# Editing a minibinder against a PIN domain-containing protein

The target was a PIN domain-containing protein.

Target sequence: MDNILIDTDVLMDFFFDREPFAQFSTEILNRCEEKRLNGFTTPVIICNVYYLLRKTAKHQLIIEKIKQLLSIIEIIEMDKDVVLDALNSEFKDFEDALQNFSAVQIGKINIILTRNIKDFKKSDLAILTPETYLKGKTSG

Starting binder sequence: SPEEANKVSEETVKEVGRLAAKIIEGGEDEYKDSVWKIYSSLTKKKQFHLLFNLAFRFSFTFAYKLKQLLNELAAQ

Predicted complex (target, then binder):
């Protein structure tokens, strides 16, 4: 069973129903709920999701939905070493570096799901869109 | 406000949710036309508001099946 980091944009495609991407994000989350995928997030991604959702929803509803999300995916710890690795990296986006090095440190995550493939080109992990990931599984 | 003009009523959210559950959980396919009639009558911004609120009411699996249902109905 794959261990995947789910980036902010993938979650927001689901929440904001941003087609054509939302159908794939929805299936990723369904597979996580059905325990066919091991999904992971970070505190930084959760913070982003919260404040993006605040544009449309009230605090209490967002809290309830984030708790539901965390019942079907895991959250990665971020420590000082992760932050220092991100600060010393060649990543152009510091936040993306934080996601990458958190996934690297836990040691079992081999895939990051994102639509911003270019932002992760310095990563040693597999960087895939939800669509590309899902199509690879049906052929594999 | 402009955001209020793009919202659906709580009654509409509850009605679509009940009808969708009858189809998805109950297998009652006779309600498909009713769901599609309501959904397709909405502007795209109201469709977004409806789906956003339904996503908060139900499980991720239900949201997945609802998305599949709406895609099927749109293809007819």
């Amino acid at each position: 069973m794959d261990n995947i980091l789910i980036d902010t944009d993938v979650l927001m495609d689901f929440f904001f129903d941003r087609e054509p991407f939302a159908q794939f994000s929805t299936e990723i989350l369904n597979r996580c709920e059905e325990k066919r995928l091991n999904g992971f997030t970070t505190p930084v991604i959760i913070c982003n999701v919260y404040y993006l959702l605040r544009k449309t929803a009230k605090h209490q509803l967002i809290i309830e939905k984030i708790k539901q999300l965390l019942s079907i995916i895991e959250i990665i710890e971020m420590d000082k070493d992760v932050v220092l690795d991100a600060l010393n990296s060649e990543f152009k986006d510091f936040e993306d570096a934080l996601q990458n090095f958190s996934a690297v440190q836990i040691g079992k995550i081999n895939i990051i799901l994102t639509r911003n493939i270019k932002d992760f080109k310095k990563s040693d992990l597999a960087i895939l869109t939800p669509e590309t990931y899902l199509k690879g599984k049906t052929s594999g | 406000s402009p955001e209020e003009a793009n919202k659906v009523s709580e009654e509409t959210v509850k009605e679509v949710g009940r009808l969708a559950a009858k189809i998805i959980e109950g297998g009652e396919d006779e309600y498909k036309d009713s769901v599609w009639k309501i959904y397709s009558s909405l502007t795209k911004k109201k469709q977004f508001h409806l789906l956003f609120n339904l996503a908060f009411r139900f499980s991720f699996t239900f949201a997945y099946k609802l998305k599949q249902l709406l895609n099927e109905l749109a293809a007819q």

All structures and effects on binding described here were computed, not measured.

## 1. Phe48 and Phe58

With leucine in place of Phe48 in the binder's fourth helix and valine in place of Phe58 in the following loop, predicted affinity decreased. Neither this variant nor the start could be placed reliably on the target, so contacts offered no explanation. The start remained the working design.

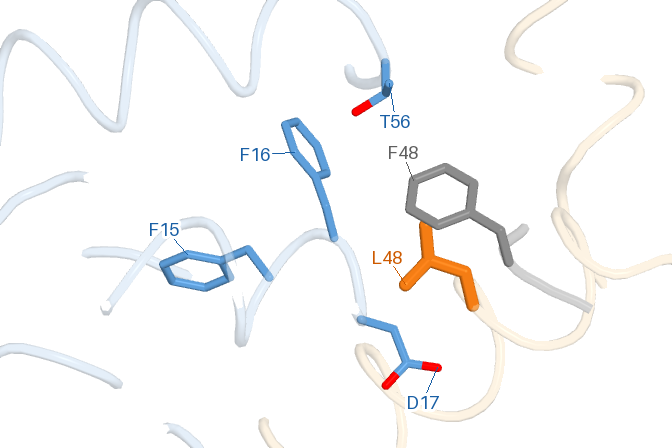
Leucine in place of Phe48 near target Phe16 and Asp17, with the old side chain gray, the new one orange and target residues blue. The close-ups each come from a single predicted structure, whose polar contacts are dashed; the text goes by what most predictions agree on, which may be fewer bonds.

## 2. Phe48

Glutamine in place of Phe48 ranked far higher. The previously uncertain complex became well defined, with Gln48 resting against target Asp17 and hydrogen bonding to its backbone. A polar amide probably suited this loop better than a phenyl ring, which cannot make such a bond. This variant became the working design.

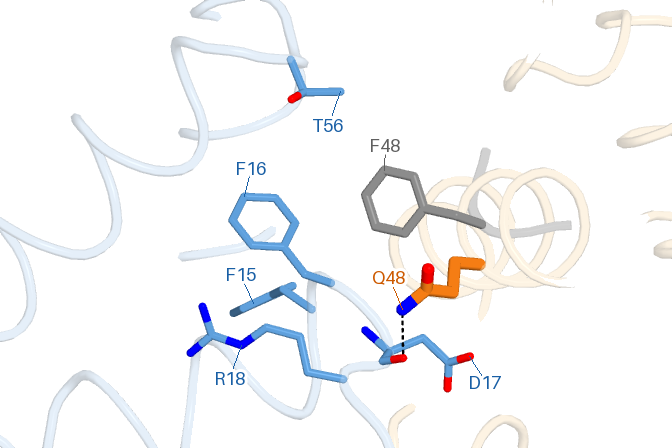
Glutamine in place of Phe48, with target Phe16, Asp17 and Arg18.

## 3. Lys67

Threonine in place of Lys67, in the binder's fifth helix, was predicted to be strongly deleterious. Lysine had formed salt bridges with target Asp17 and Glu19 while lying along Ala22, Gln23 and Thr26. Short, uncharged threonine kept only the Gln23 contact, and a new bridge from binder Lys44 to Glu19 apparently could not compensate. Lys67 stayed.

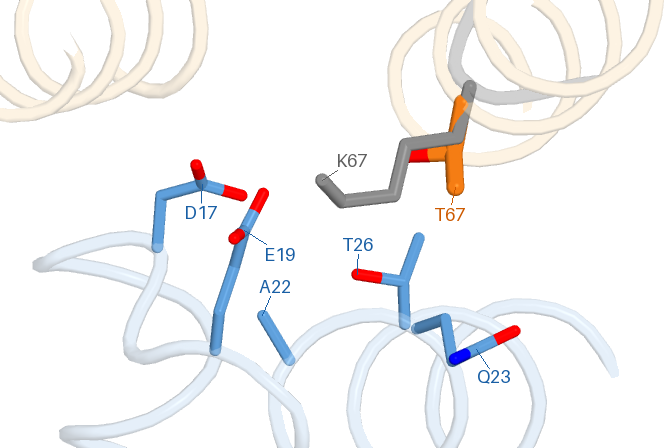
Threonine in place of Lys67, with target Asp17, Glu19 and Gln23.

## 4. Lys67

With tyrosine in place of Lys67, predicted binding was much weaker. The ring touched target Ala22 and Gln23, but the position lost its salt bridges, and binder Lys44 again paired with target Glu19. Bulk seemed a poor substitute for positive charge, and the edit was dropped.

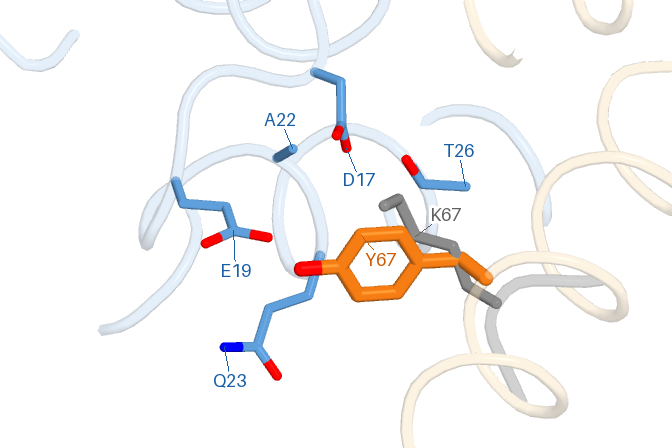
Tyrosine in place of Lys67, with target Glu19, Ala22 and Gln23.

## 5. Ala55 and Tyr64

A variant with isoleucine in place of Ala55 and glutamate in place of Tyr64 ranked far lower. In the fourth helix, Ala55 had touched target Phe14 and made a backbone hydrogen bond to Lys65. In the fifth, Tyr64 had covered target Thr26, Glu27 and Asn30. No dependable placement remained. Isoleucine may have crowded Phe14, or glutamate may have been repelled by Glu27. Neither edit was kept.

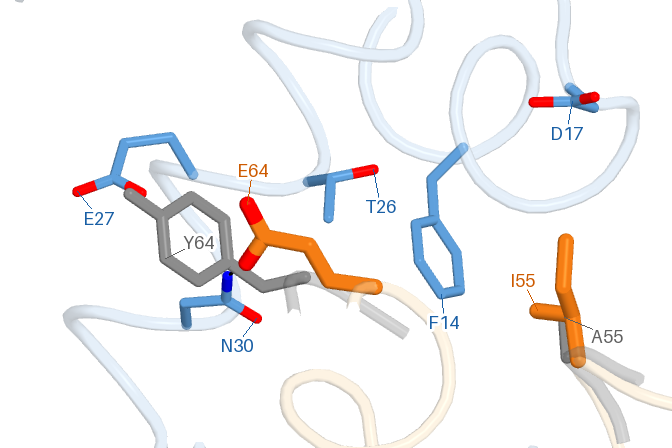
Isoleucine in place of Ala55 and glutamate in place of Tyr64, with target Phe14 and Glu27.

## 6. Leu51 and Thr61

Methionine in place of Leu51, together with isoleucine in place of Thr61, sharply decreased predicted affinity. In the fourth helix, methionine met target Asp17 as leucine had. In the fifth, isoleucine kept a backbone bond to target Glu33 but lost threonine's side-chain hydrogen bonds to Asn30 and Glu33, instead laying a nonpolar group against Glu33 and Glu34. Binder Lys67 also lost touch with target Ala22. The missing hydrogen bonds seemed the likeliest cause, and the pair was discarded.

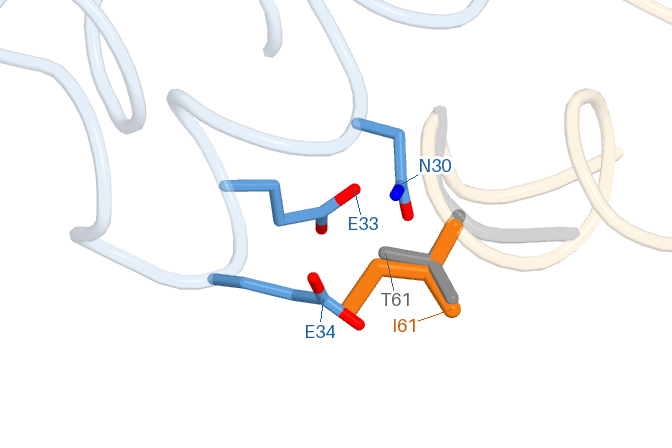
Isoleucine in place of Thr61, with target Asn30, Glu33 and Glu34.

## 7. Phe56 and Phe58

Combining glycine in place of Phe56 with valine in place of Phe58 gave a variant far inferior by the score. Phe56 had nestled among target Phe15, Leu53, Leu61 and Lys65, whereas glycine only grazed Lys65 and Gln68. The backbone bond from binder position 58 moved from target Lys65 to Gln68, and binder Gln48, Phe52 and Ala55 changed contacts too. Removing the ring from that hydrophobic patch plausibly let the fourth helix shift, though valine may have contributed. Both phenylalanines stayed.

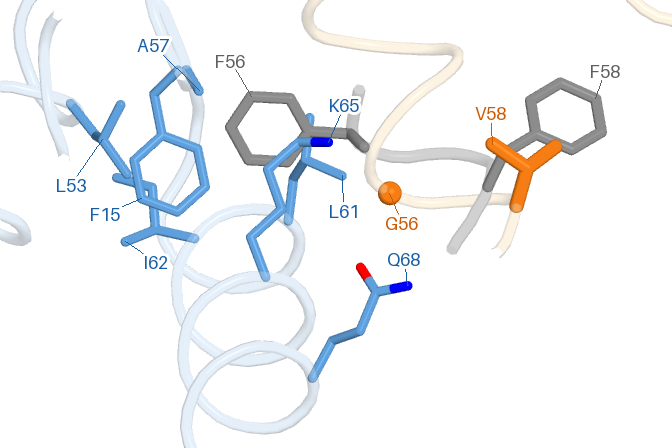
Glycine in place of Phe56 and valine in place of Phe58, with target Leu53, Leu61 and Lys65.

## 8. Lys67

Arginine in place of Lys67 ranked lower. It preserved the salt bridges to target Asp17 and Glu19 and added hydrogen bonds to Thr26 and the Phe14 backbone, but gave up contact with Ala22 and Gln23. Lysine, whose slimmer tip perhaps fitted better beside that target helix, was retained.

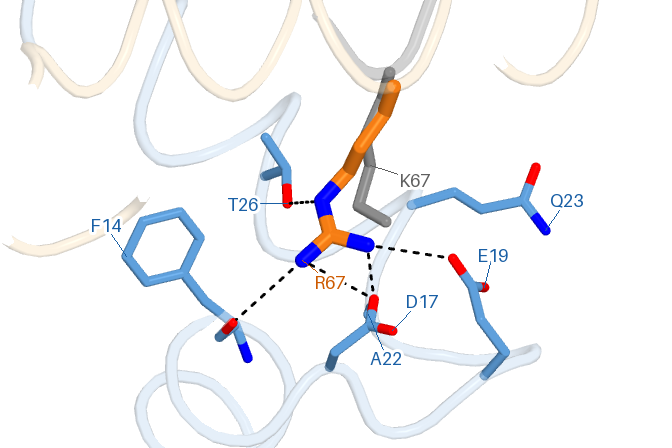
Arginine in place of Lys67, with target Phe14, Asp17, Glu19 and Thr26.

## 9. Phe60 and Ala63

Lysine in place of Phe60 and threonine in place of Ala63, both in the fifth helix, were together predicted to be highly deleterious. Phe60 had occupied a pocket lined by target Phe14, Leu29, Leu69 and Ile72, and Ala63 had also touched Phe14. The variant's position on the target became uncertain. Burying a charge was probably costly, although threonine's share could not be separated. Neither edit was carried forward.

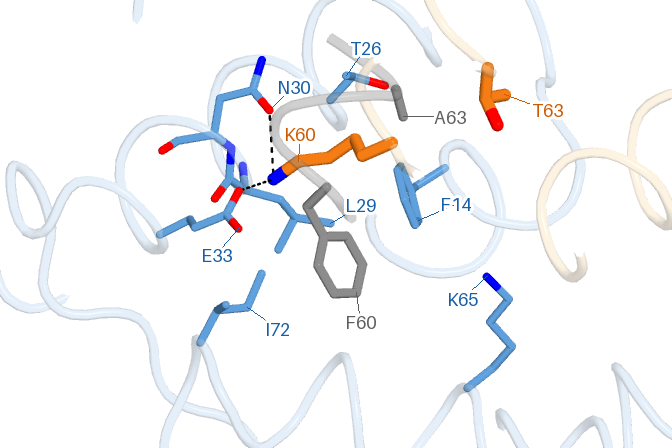
Lysine in place of Phe60 and threonine in place of Ala63, with target Phe14, Leu29 and Ile72.

## 10. Phe56 and Phe60

With isoleucine in place of Phe56 and aspartate in place of Phe60, predicted binding was far weaker. No reliable complex emerged. The edits removed aromatic rings from neighboring hydrophobic sites, and aspartate would presumably have had to shed its surrounding water near the like charge of target Glu33. The working design was unchanged.

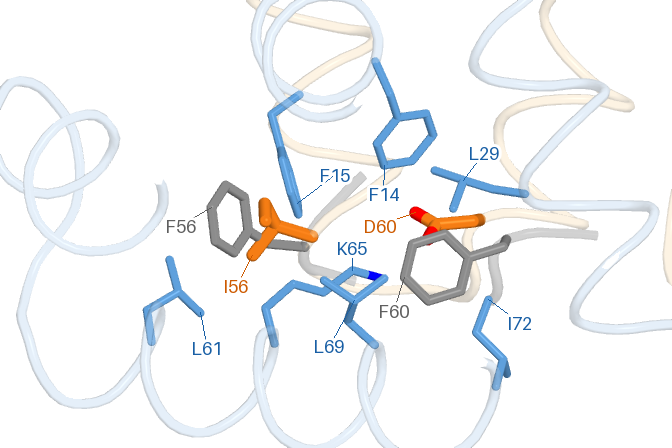
Isoleucine in place of Phe56 and aspartate in place of Phe60, overlaid on the working design's pose beside target Phe14, Leu61 and Leu69.

## 11. Gln48

Histidine in place of Gln48 was predicted to be neutral. It kept the hydrogen bond to the backbone of target Asp17 and exchanged glutamine's close packing for a bond to that residue's side chain. Either polar donor appeared to serve, and Gln48 stayed.

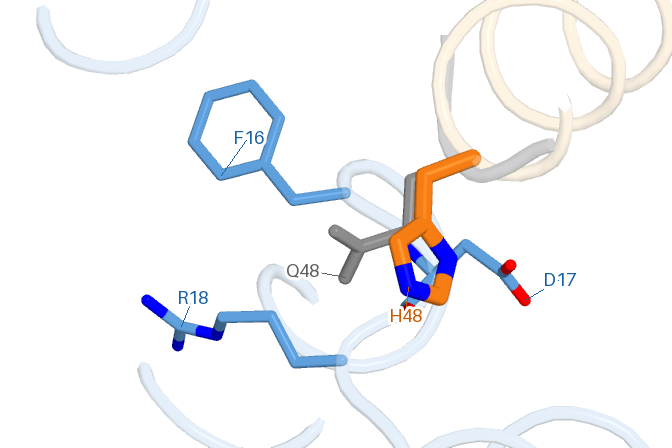
Histidine in place of Gln48, with target Phe16, Asp17 and Arg18.

## 12. Lys67

Glutamate in place of Lys67 greatly decreased predicted affinity. The binder could no longer be positioned with confidence. Reversing the charge likely turned attraction to target Asp17 and Glu19 into repulsion, and the edit was set aside.

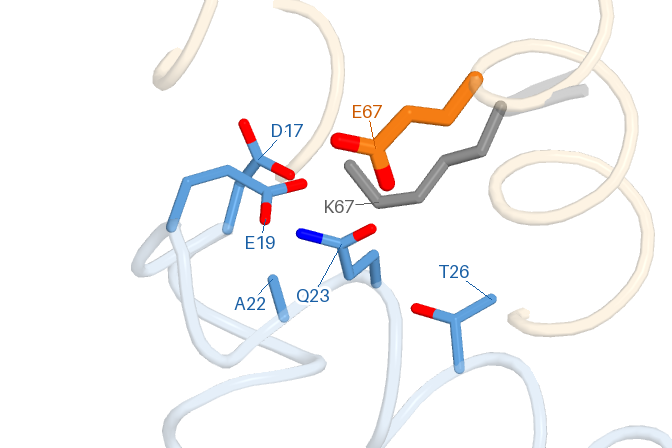
Glutamate in place of Lys67, overlaid on the working design's pose beside target Asp17 and Glu19.

## 13. Phe60

The variant with isoleucine in place of Phe60 ranked far lower. It had no trustworthy arrangement on the target, even though the side chain remained hydrophobic. A smaller, branched group probably could not fill the pocket between target Phe14, Leu29, Leu69 and Ile72 as the flat ring had. Phe60 was retained.

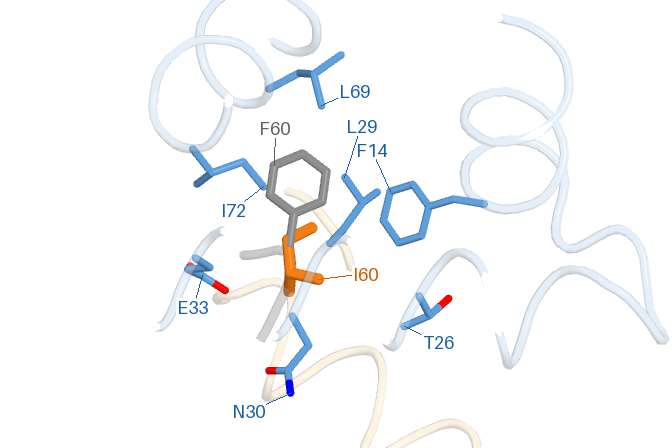
Isoleucine in place of Phe60, with target Phe14, Leu29, Leu69 and Ile72.

## 14. Lys67

Histidine in place of Lys67 made predicted binding much weaker. It touched target Thr26 and reached Asp17 and Glu19, but through hydrogen bonds instead of salt bridges. Being shorter and mostly uncharged at neutral pH, histidine likely complemented the acidic loop poorly. The working design kept lysine.

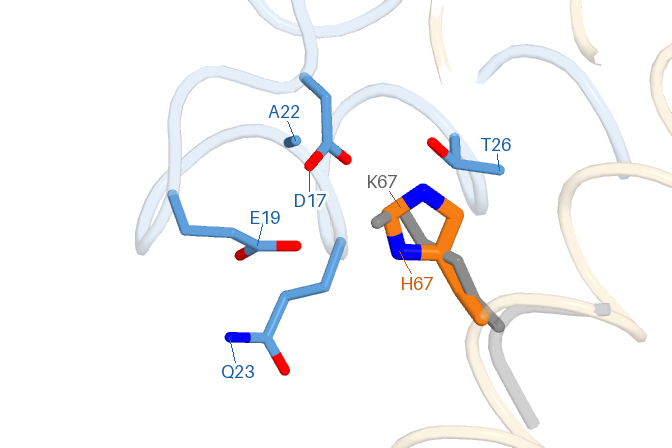
Histidine in place of Lys67, with target Asp17, Glu19 and Thr26.

## 15. Leu51 and Ser59

With methionine in place of Leu51 and threonine in place of Ser59, predicted affinity increased. Methionine lay against target Asp17 just as leucine had, while threonine, like serine, only brushed target Glu33 and Gln68 from the binder's loop. These contacts did not explain the gain. Both edits entered the working design.

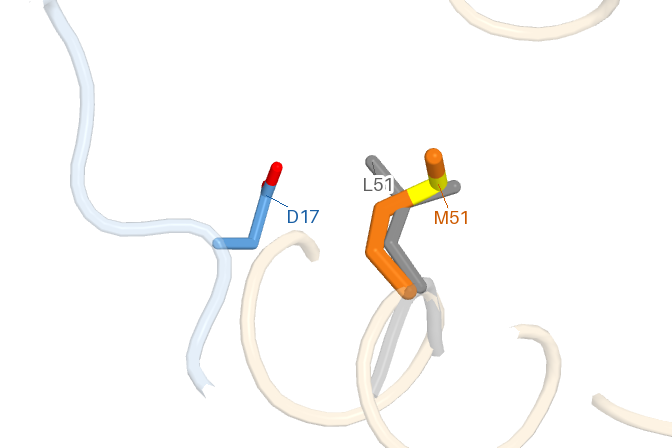
Methionine in place of Leu51, with target Asp17.

## 16. Ala63

Methionine in place of Ala63 was predicted to be beneficial. It maintained the contact with target Phe14, and binder Phe56 gained contacts with target Ala57 and Ile62. The longer, flexible side chain may have filled space beside Phe14 and helped the neighboring helix settle. The edit was carried forward.

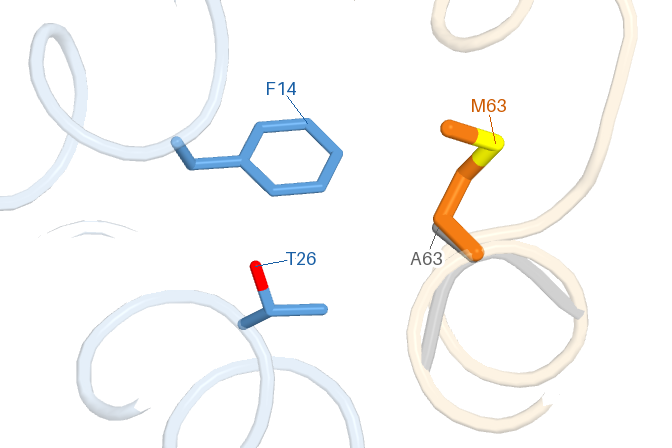
Methionine in place of Ala63, with target Phe14 and Thr26.

## 17. Thr59

Serine in place of Thr59 left predicted affinity about the same. Either residue made only glancing contact with target Glu33 and Gln68, and Thr59 stayed. This reversal suggested that Met51 had supplied the gain in variant 15, and hence that Ile61 had driven the loss in variant 6.

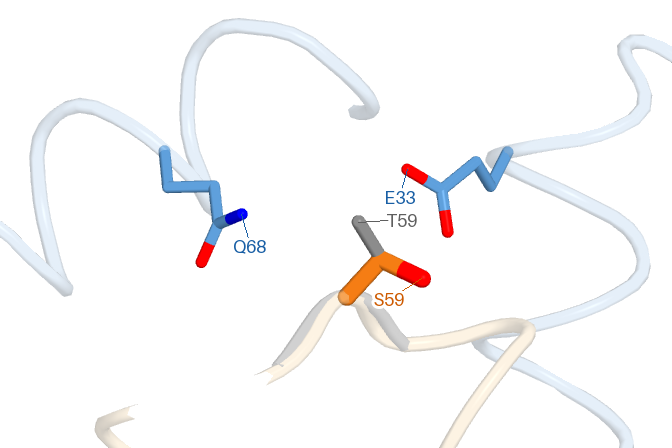
Serine in place of Thr59, with target Glu33 and Gln68.

## The final design and what the predictions favored

Variant 16 was the best overall and ranked far higher than the start, differing from it at Gln48, Met51, Thr59 and Met63.

Final binder sequence: SPEEANKVSEETVKEVGRLAAKIIEGGEDEYKDSVWKIYSSLTKKKQQHLMFNLAFRFTFTFMYKLKQLLNELAAQ

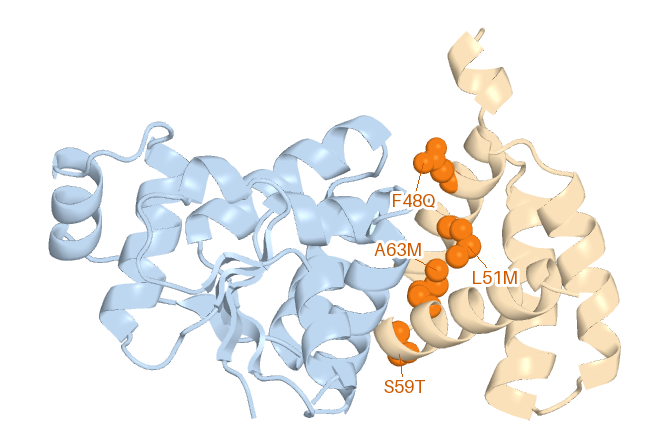
The final complex, with the target pale blue, the binder pale orange and side chains that differ from the start as orange spheres.

The predictions favored a hydrophobic center on the binder's fourth and fifth helices. Phe60 filled the pocket at target Phe14, Leu29, Leu69 and Ile72, while binder Phe52 and Phe56 covered the patch around target Leu53 and Ala57. Small Ala55 and flexible Met63 both met target Phe14.

Around that center, the models preferred a hydrogen bond donor at binder position 48, probably methionine at 51, and lysine at 67 facing target Asp17 and Glu19, where even arginine was inferior. Binder Thr61 offered a hydroxyl to target Asn30 and Glu33, and binder Tyr64 laid its ring along the same helix. Position 59 accepted serine or threonine.

The predictions argued against phenylalanine or leucine at 48, an uncharged or acidic residue at 67, and losing the ring at 60. Replacing Ala55, Phe56, Phe58, Thr61 or Tyr64 also looked risky, though that evidence came only from paired edits.